The starting design was a 116-residue nanobody (VHH) modelled against an Activator of Hsp90 ATPase homologue 1/2-like C-terminal domain-containing protein from Rhodobacterales. Residues are numbered sequentially along each chain, not by an antibody scheme.

Target: MTETILEKSIYLKATPAQVWAYLTDPEKLAVWFHKPSAPLVDGAYEMFGVESGDRLIWGKVLLAEPFLRLHYTFTIAPMGEQVSTVKWQLTEVAGGTNLSLRHEGMPQGVAAFDLTLAMDKGWDDHLARLRASAHSQQAQ

Starting nanobody: EVQLVESGGGLVQAGGSLRLSCAASGSFSNVFVMGWYRQAPGKQRVVVASISSDGAIHYSNSVKGRFTISRDNAKNTVYLQMNSLKPEDTAVYYCWLRDRSQRKYWGQGTQVTVSS

Structure prediction before any mutation:
């Protein structure tokens, strides 16, 4: 049982299917997040920095309910051997989609708090880029 | 009552092709997504391919490039063209539908067996 959970929620002017592409398609992920070597839909995965080429994130997909939910394990170098879990949920609303993130199982305690701050800010920054990218495709 | 009727399964040699179809009938709310899951012996049922009501398509990584899902919206029917079949594709294939009320419906399954 972990005590540290990050939760984020944004609204996107896009259908659940369009939002799903931003969570799974390597070329779309490369725009707002990091690039996986294959669609992020099953199996083991690694994500790479777009400019550096370094392996930044690795894990495995736990669940993919197309257009609804995507869960995967999530490890980055500062976590050592610890494994966290990222859970995405898509909910159709009038005019768009609510995209919810729950990131659980992160390291806890005083020594891990700088990582918590970095992850909290990092998710805000990435989701802002996702929103900007998704909405630029809706603009004239 | 909603019914999903699958057809097109069978025995095929590796490298061969099969086409599955699934028609949805009965009372249900608007279709949100239709598709195919499969279950190999001793394994959990996993997604193969799905198509949303607005035409977006999802494939598992193991079938992308070999399988093609399509839908006839007027008939609430989904098709799975399976090419370049491998023994690893051997499974019971289940048609699956989720409506906009998020209710799930499953077919009874059709066996696909790929021999080497």
């Amino acid at each position: 049982m972990t005590e540290t959970i990050l939760e984020k929620s944004i609204y996107l002017k896009a259908t659940p299917a369009q939002v799903w592409a931003y969570l799974t398609d390597p070329e779309k992920l490369a725009v707002w997040f990091h690039k996986p070597s294959a669609p992020l839909v099953d199996g083991a995965y690694e994500m790479f920095g777009v400019e550096s080429g370094d392996r930044l994130i690795w894990g495995k997909v736990l669940l993919a309910e197309p257009f609804l939910r995507l869960h995967y394990t999530f490890t980055i170098a500062p976590m050592g051997e610890q494994v966290s879990t990222v859970k995405w949920q898509l909910t159709e609303v009038a005019g768009g989609t609510n995209l919810s993130l729950r990131h659980e199982g992160m390291p806890q305690g005083v020594a891990a708090f700088d990582l918590t701050l970095a992850m909290d800010k990092g998710w805000d920054d990435h989701l802002a880029r996702l929103r900007a990218s998704a909405h630029s495709q809706q603009a004239q | 009552e909603v019914q999903l009727v699958e057809s097109g399964g069978g025995l095929v040699q590796a490298g061969g092709s099969l086409r599955l179809s699934c028609a949805a009938s009965g009372s249900f709310s608007n279709v949100f997504v239709m598709g195919w899951y499969r279950q190999a012996p001793g394994k959990q049922r996993v997604v193969v391919a799905s198509i949303s009501s607005d035409g977006a398509i999802h494939y598992s990584n193991s079938v992308k490039g070999r399988f093609t899902i399509s839908r006839d919206n007027a008939k609430n029917t989904v098709y799975l063209q399976m090419n370049s079949l491998k023994p690893e594709d051997t499974a019971v294939y289940y048609c699956w539908l989720r409506d906009r009320s998020q209710r799930k419906y499953w077919g009874q399954g059709t066996q696909v067996t790929v021999s080497s």

All structures and changes in binding were predicted computationally, and none was confirmed by experiment.

The nanobody sat over a target loop bearing P66 and F67 and the adjoining strand residue L68. In its CDR1, F32 lay against target P16, F67 and L68, and V33 against F67. Framework V47 and CDR2 S50 met target P66, while S52 and A56 met F67. Also in CDR2, D54 hydrogen-bonded to target T15, and H58 hydrogen-bonded to W20 while resting on W20, V41 and P66. Framework N61 made hydrogen bonds to the target loop at P39 and D42. In CDR3, R98 and R100 formed salt bridges with target E65 and E92, respectively. Each variant was made from, and compared with, the best design at that point, termed the baseline.

The first variant, V33->L, lengthened the CDR1 side chain that rested on target F67. Predicted binding fell sharply relative to the baseline. No reliable bound arrangement was obtained, so there were no new contacts to examine. Leucine is longer than valine and branches farther from the backbone, and the space beside F67 may have been too tight for it.

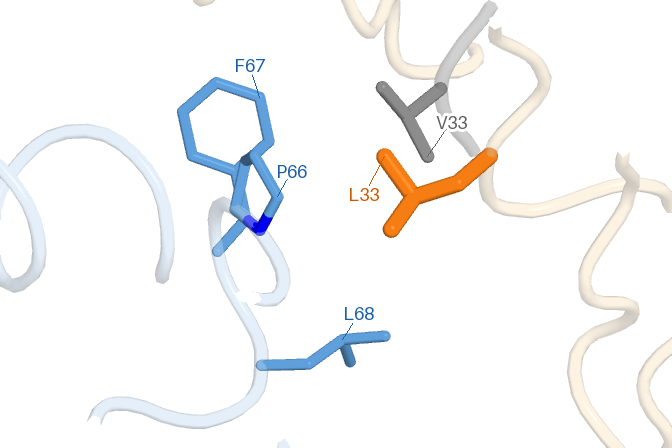
Binder replacement V33->L near target P66, F67 and L68, with the old side chain in gray, the new one in orange and target residues in blue. Each close-up shows one of several predicted models, with close polar atoms joined by dashes; the text follows the consensus of the predictions, so the two can differ.

A56->Y placed an aromatic ring in CDR2, where alanine had touched target F67. The replacement was predicted to be beneficial and was carried into the baseline. Y56 packed against A17 and Q18 on a target helix and hydrogen-bonded to Q18. Binder D54 also gained packing on target T15, and binder H58 on F67. The larger side chain probably helped by covering helix surface that alanine could not reach.

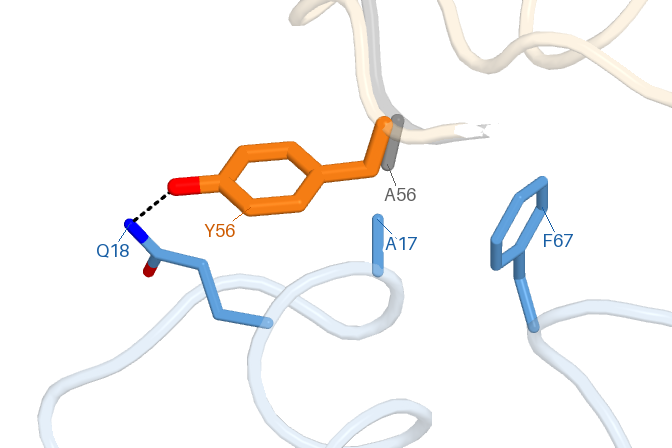
Binder replacement A56->Y with target A17, Q18 and F67.

S50->V exchanged the small polar CDR2 residue lying on target P66 for a branched hydrophobic one. It had essentially no effect on computed binding and was not kept. V50 touched both P66 and F67, and binder R98 gained a hydrogen bond to the P66 backbone, but binder V47 lost its contact with P66. The gains and the loss may have offset each other.

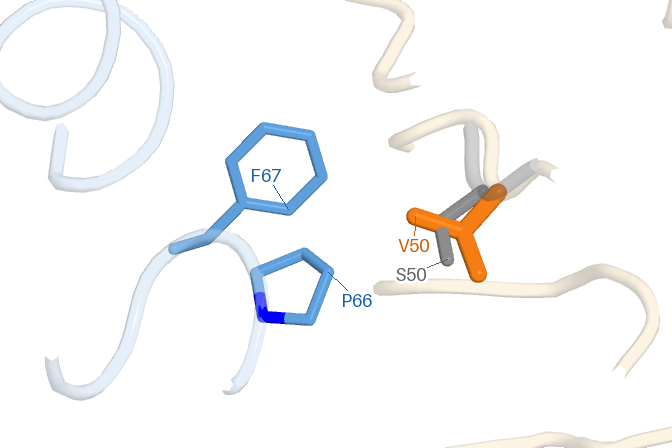
Binder replacement S50->V with target P66 and F67.

V31->K introduced a positive charge at a CDR1 position that had no consistent contact with the target. Predicted binding rose, and this variant became the baseline. K31 formed a salt bridge with target E92. Binder R98 gained the hydrogen bond to the target P66 backbone, while binder F32 came away from P16 and F67. The long, flexible lysine probably turned an idle position into a useful one by reaching the acidic side chain.

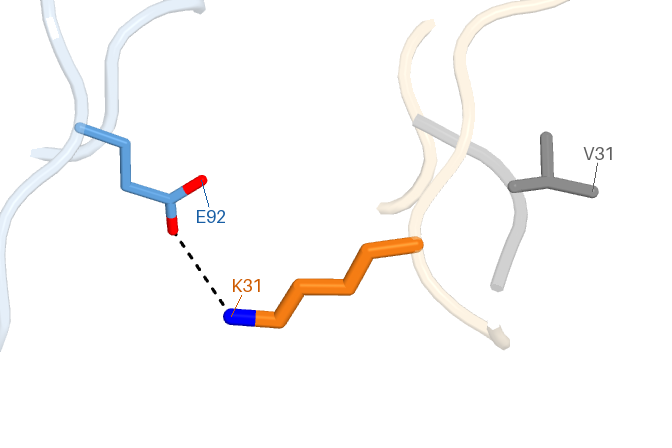
Binder replacement V31->K with target E92.

S52->L enlarged a CDR2 residue that sat against target F67. In the prediction this was severely detrimental, and serine was retained. The variant could not be placed on the target with confidence. Although leucine often pairs well with an aromatic ring, the result suggested that here, as at binder position 33, there was little spare room beside F67. Loss of the serine hydroxyl could also have disturbed the CDR2 loop.

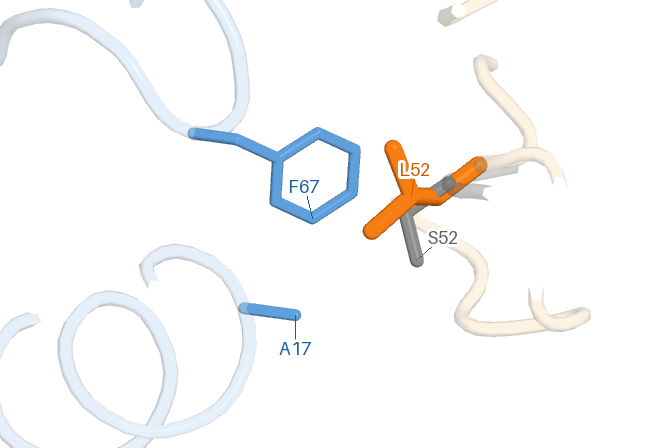
Binder replacement S52->L with target A17 and F67.

I51->A shortened a CDR2 residue that only grazed target F67. Modelled binding was about unchanged, and the baseline stood. A51 remained in equally marginal contact with F67, so this side chain appeared to contribute little to the interface.

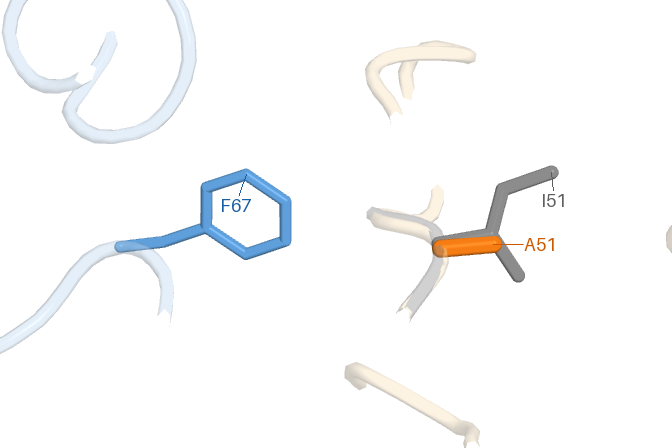
Binder replacement I51->A with target F67.

S50->G removed the CDR2 side chain that lay on target P66. Binding was predicted to increase, and glycine was carried forward alongside K31 and Y56. G50 itself merely brushed target F67, but CDR3 made new contacts, with W96 packing on target P66 and Q102 on L68. Since valine had performed like serine, the benefit probably came from having no side chain at all. The freed space or added backbone flexibility may have let neighbouring residues settle onto the target.

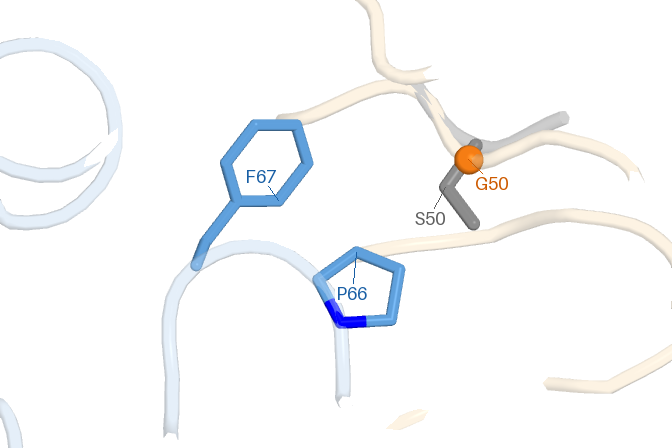
Binder replacement S50->G with target P66 and F67.

R98->Y altered the CDR3 arginine that, in this baseline, hydrogen-bonded to the backbone of target P66 and lay along L68. The replacement was computed to be highly detrimental and was discarded. Y98 kept the L68 contact but not the hydrogen bond. Binder Q102 gained a hydrogen bond to the backbone of target L90, and binder K104 came close to the like-charged target R69. The tyrosine hydroxyl apparently could not stand in for arginine's charged, hydrogen-donating tip.

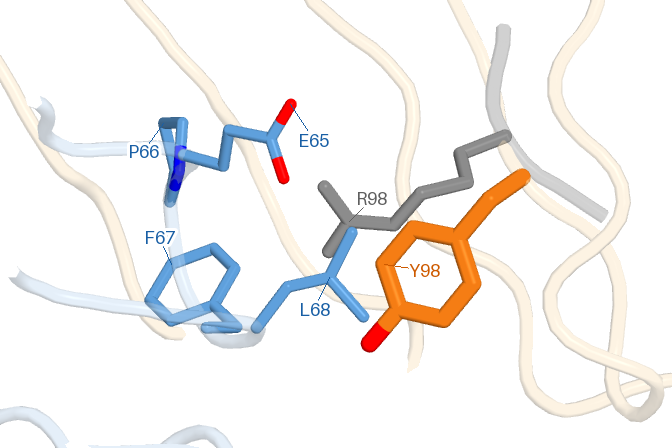
Binder replacement R98->Y with target E65, P66, F67 and L68.

K31->Y put an uncharged ring in place of the CDR1 lysine paired with target E92. It weakened predicted binding, so lysine stayed. Y31 made only slight contact with E92. Binder R100 formed a salt bridge with that glutamate instead, and binder D54 lost its hydrogen bond to target T15. With both valine and tyrosine faring worse than lysine, position 31 appeared to benefit from positive charge rather than bulk.

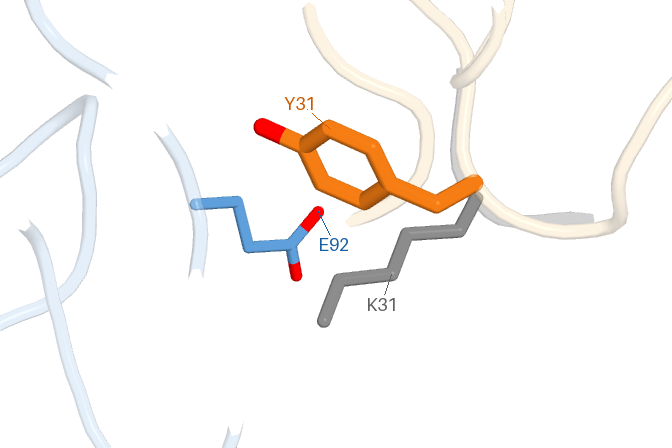
Binder replacement K31->Y with target E92.

R98->V substituted a short hydrophobic side chain for the arginine contacting the target P66 backbone and L68. Predicted binding dropped far below the baseline, which was retained. V98 still packed on L68, but the hydrogen bond was gone. As with tyrosine, binder Q102 bonded to the target L90 backbone and binder K104 approached target R69. Nonpolar contact with L68 thus seemed insufficient at this position.

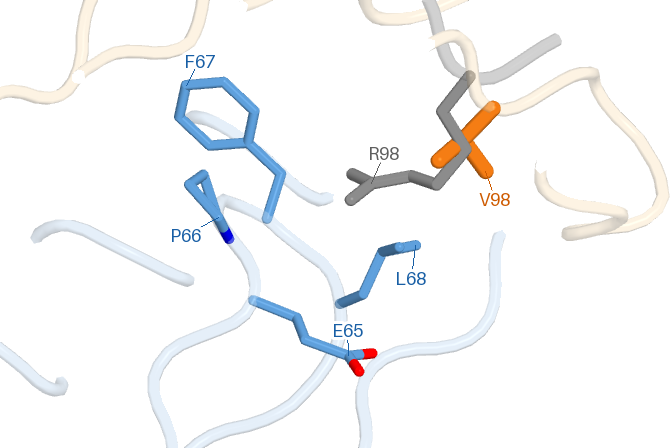
Binder replacement R98->V with target E65, P66, F67 and L68.

R98->G removed altogether the side chain that engaged target P66 and L68. The modelled effect was strongly detrimental, and the variant was set aside. G98 scarcely reached L68. Binder Y37 gained a hydrogen bond to the target A64 backbone and binder W96 spread onto E65 and L68, while the contacts of binder D54 with T15 and Q102 with L68 were lost. The interface appeared to rearrange around the gap without making up for the arginine.

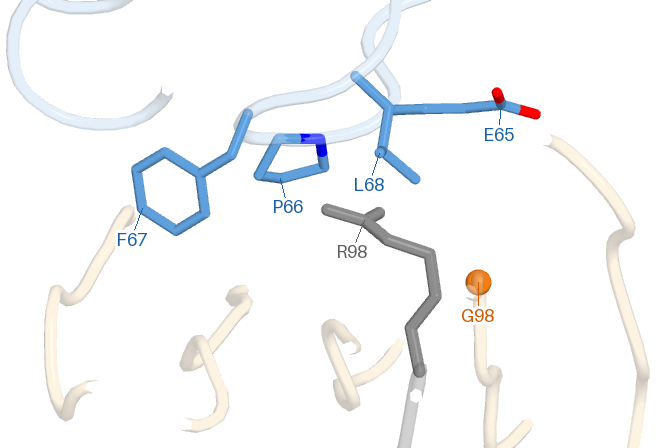
Binder replacement R98->G with target E65, P66, F67 and L68.

D54->H exchanged the CDR2 carboxylate that hydrogen-bonded to target T15 for an imidazole ring. This weakened computed binding and was not adopted. H54 had no lasting contact with the target. Histidine can form hydrogen bonds, but its rigid ring was probably poorly placed to meet the threonine.

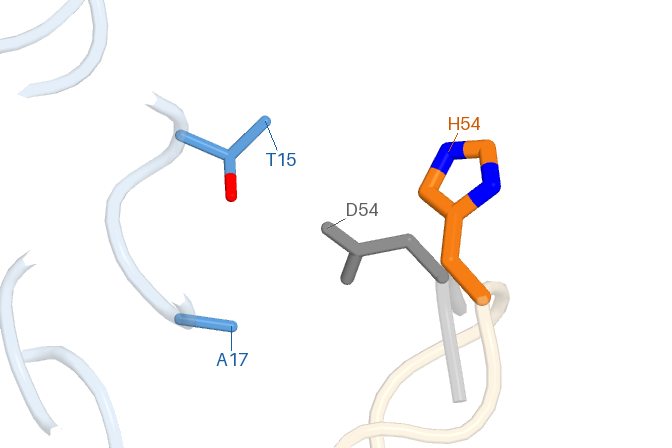
Binder replacement D54->H with target T15 and A17.

D54->E lengthened the same acidic partner of target T15 by a methylene group. Predicted binding stayed level with the baseline, and aspartate was kept. E54 preserved the hydrogen bond and also packed against T15. Together with the histidine result, this suggested that a carboxylate able to reach T15 mattered more than its exact length.

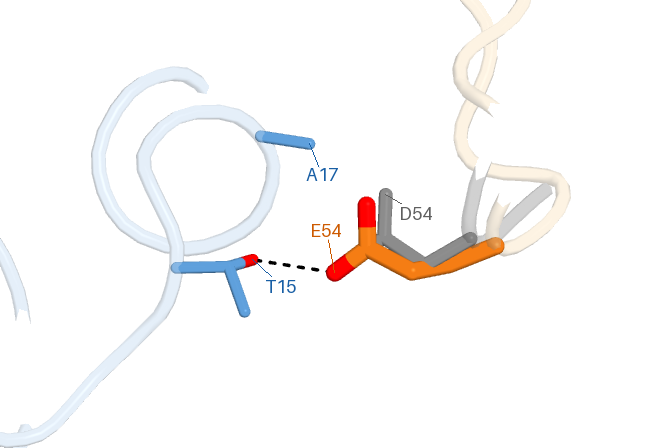
Binder replacement D54->E with target T15 and A17.

K104->S shortened a CDR3 lysine that formed a salt bridge with target E65 in the baseline. The replacement was predicted to be neutral and was not carried forward. S104 made no persistent target contact, so the salt bridge was lost at no evident cost. This ion pair may have been exposed to water, where such pairs often add little.

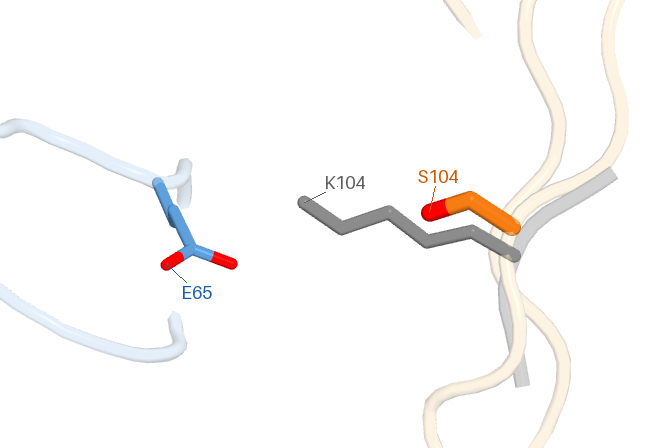
Binder replacement K104->S with target E65.

R98->F placed a nonpolar ring where arginine had bonded to the target P66 backbone and packed on L68. It greatly weakened predicted binding, and arginine remained. F98 retained only the L68 packing. Binder K104 again lay near target R69, and binder N61 lost its packing on target P39. Every replacement at position 98, whatever its size, had removed both the backbone hydrogen bond and a positive charge near target E65. Either loss could have accounted for the drop, and these variants did not separate the two.

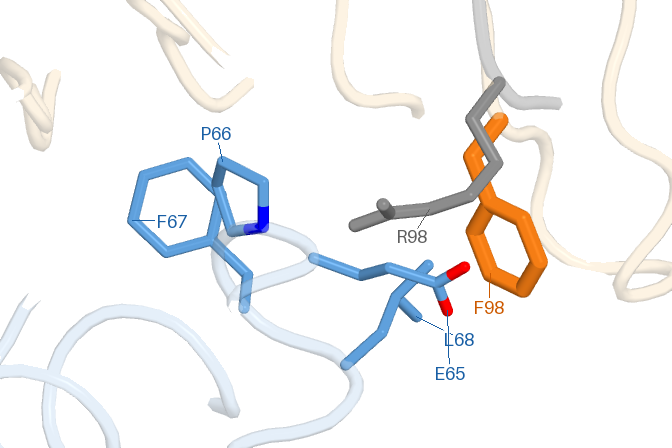
Binder replacement R98->F with target E65, P66, F67 and L68.

Y56->L put an aliphatic side chain in place of the CDR2 tyrosine that packed on target A17 and Q18 and hydrogen-bonded to Q18. Computed binding was essentially flat, and tyrosine was kept. L56 covered the same helix residues without the hydrogen bond. The earlier gain over alanine therefore probably came mainly from packing, with neither the ring nor its hydroxyl required.

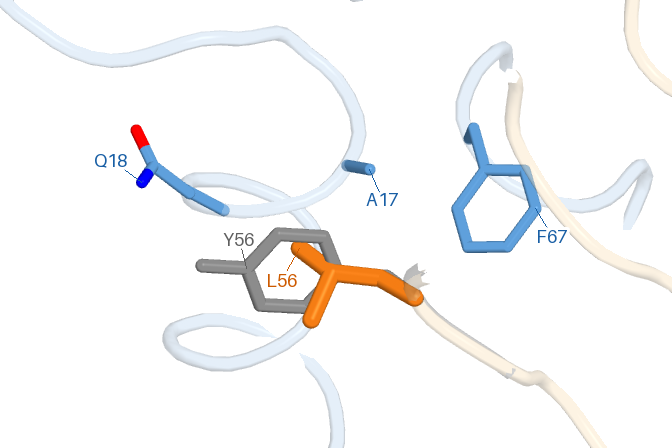
Binder replacement Y56->L with target A17, Q18 and F67.

The best design overall was V31->K + S50->G + A56->Y. It was predicted to bind far better than the starting nanobody, and its interface was modelled with confidence.

Final nanobody: EVQLVESGGGLVQAGGSLRLSCAASGSFSNKFVMGWYRQAPGKQRVVVAGISSDGYIHYSNSVKGRFTISRDNAKNTVYLQMNSLKPEDTAVYYCWLRDRSQRKYWGQGTQVTVSS

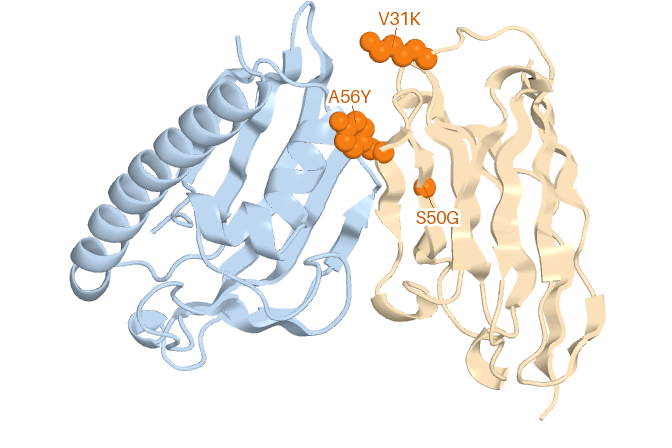
The final complex, with the target in pale blue, the binder in pale orange and the side chains that differ from the start as orange spheres.

Overall, the predictions favored a binder that fitted closely around target P66, F67 and L68. At this centre they favored arginine at binder position 98, bonded to the P66 backbone, compact side chains at 33 and 52 beside F67, and glycine at 50, which appeared to let W96 and Q102 reach the target. Around it they favored lysine at binder position 31 for target E92, a carboxylate at 54 for T15, and a large side chain such as tyrosine or leucine at 56 for A17 and Q18. Binder V47, H58 and N61 held their contacts in the final model but were never varied, whereas I51 and K104 tolerated shortening. The predictions argued against tyrosine at 31 and histidine at 54, and most strongly against crowding target F67 with leucine at 33 or 52 or giving up the arginine at 98.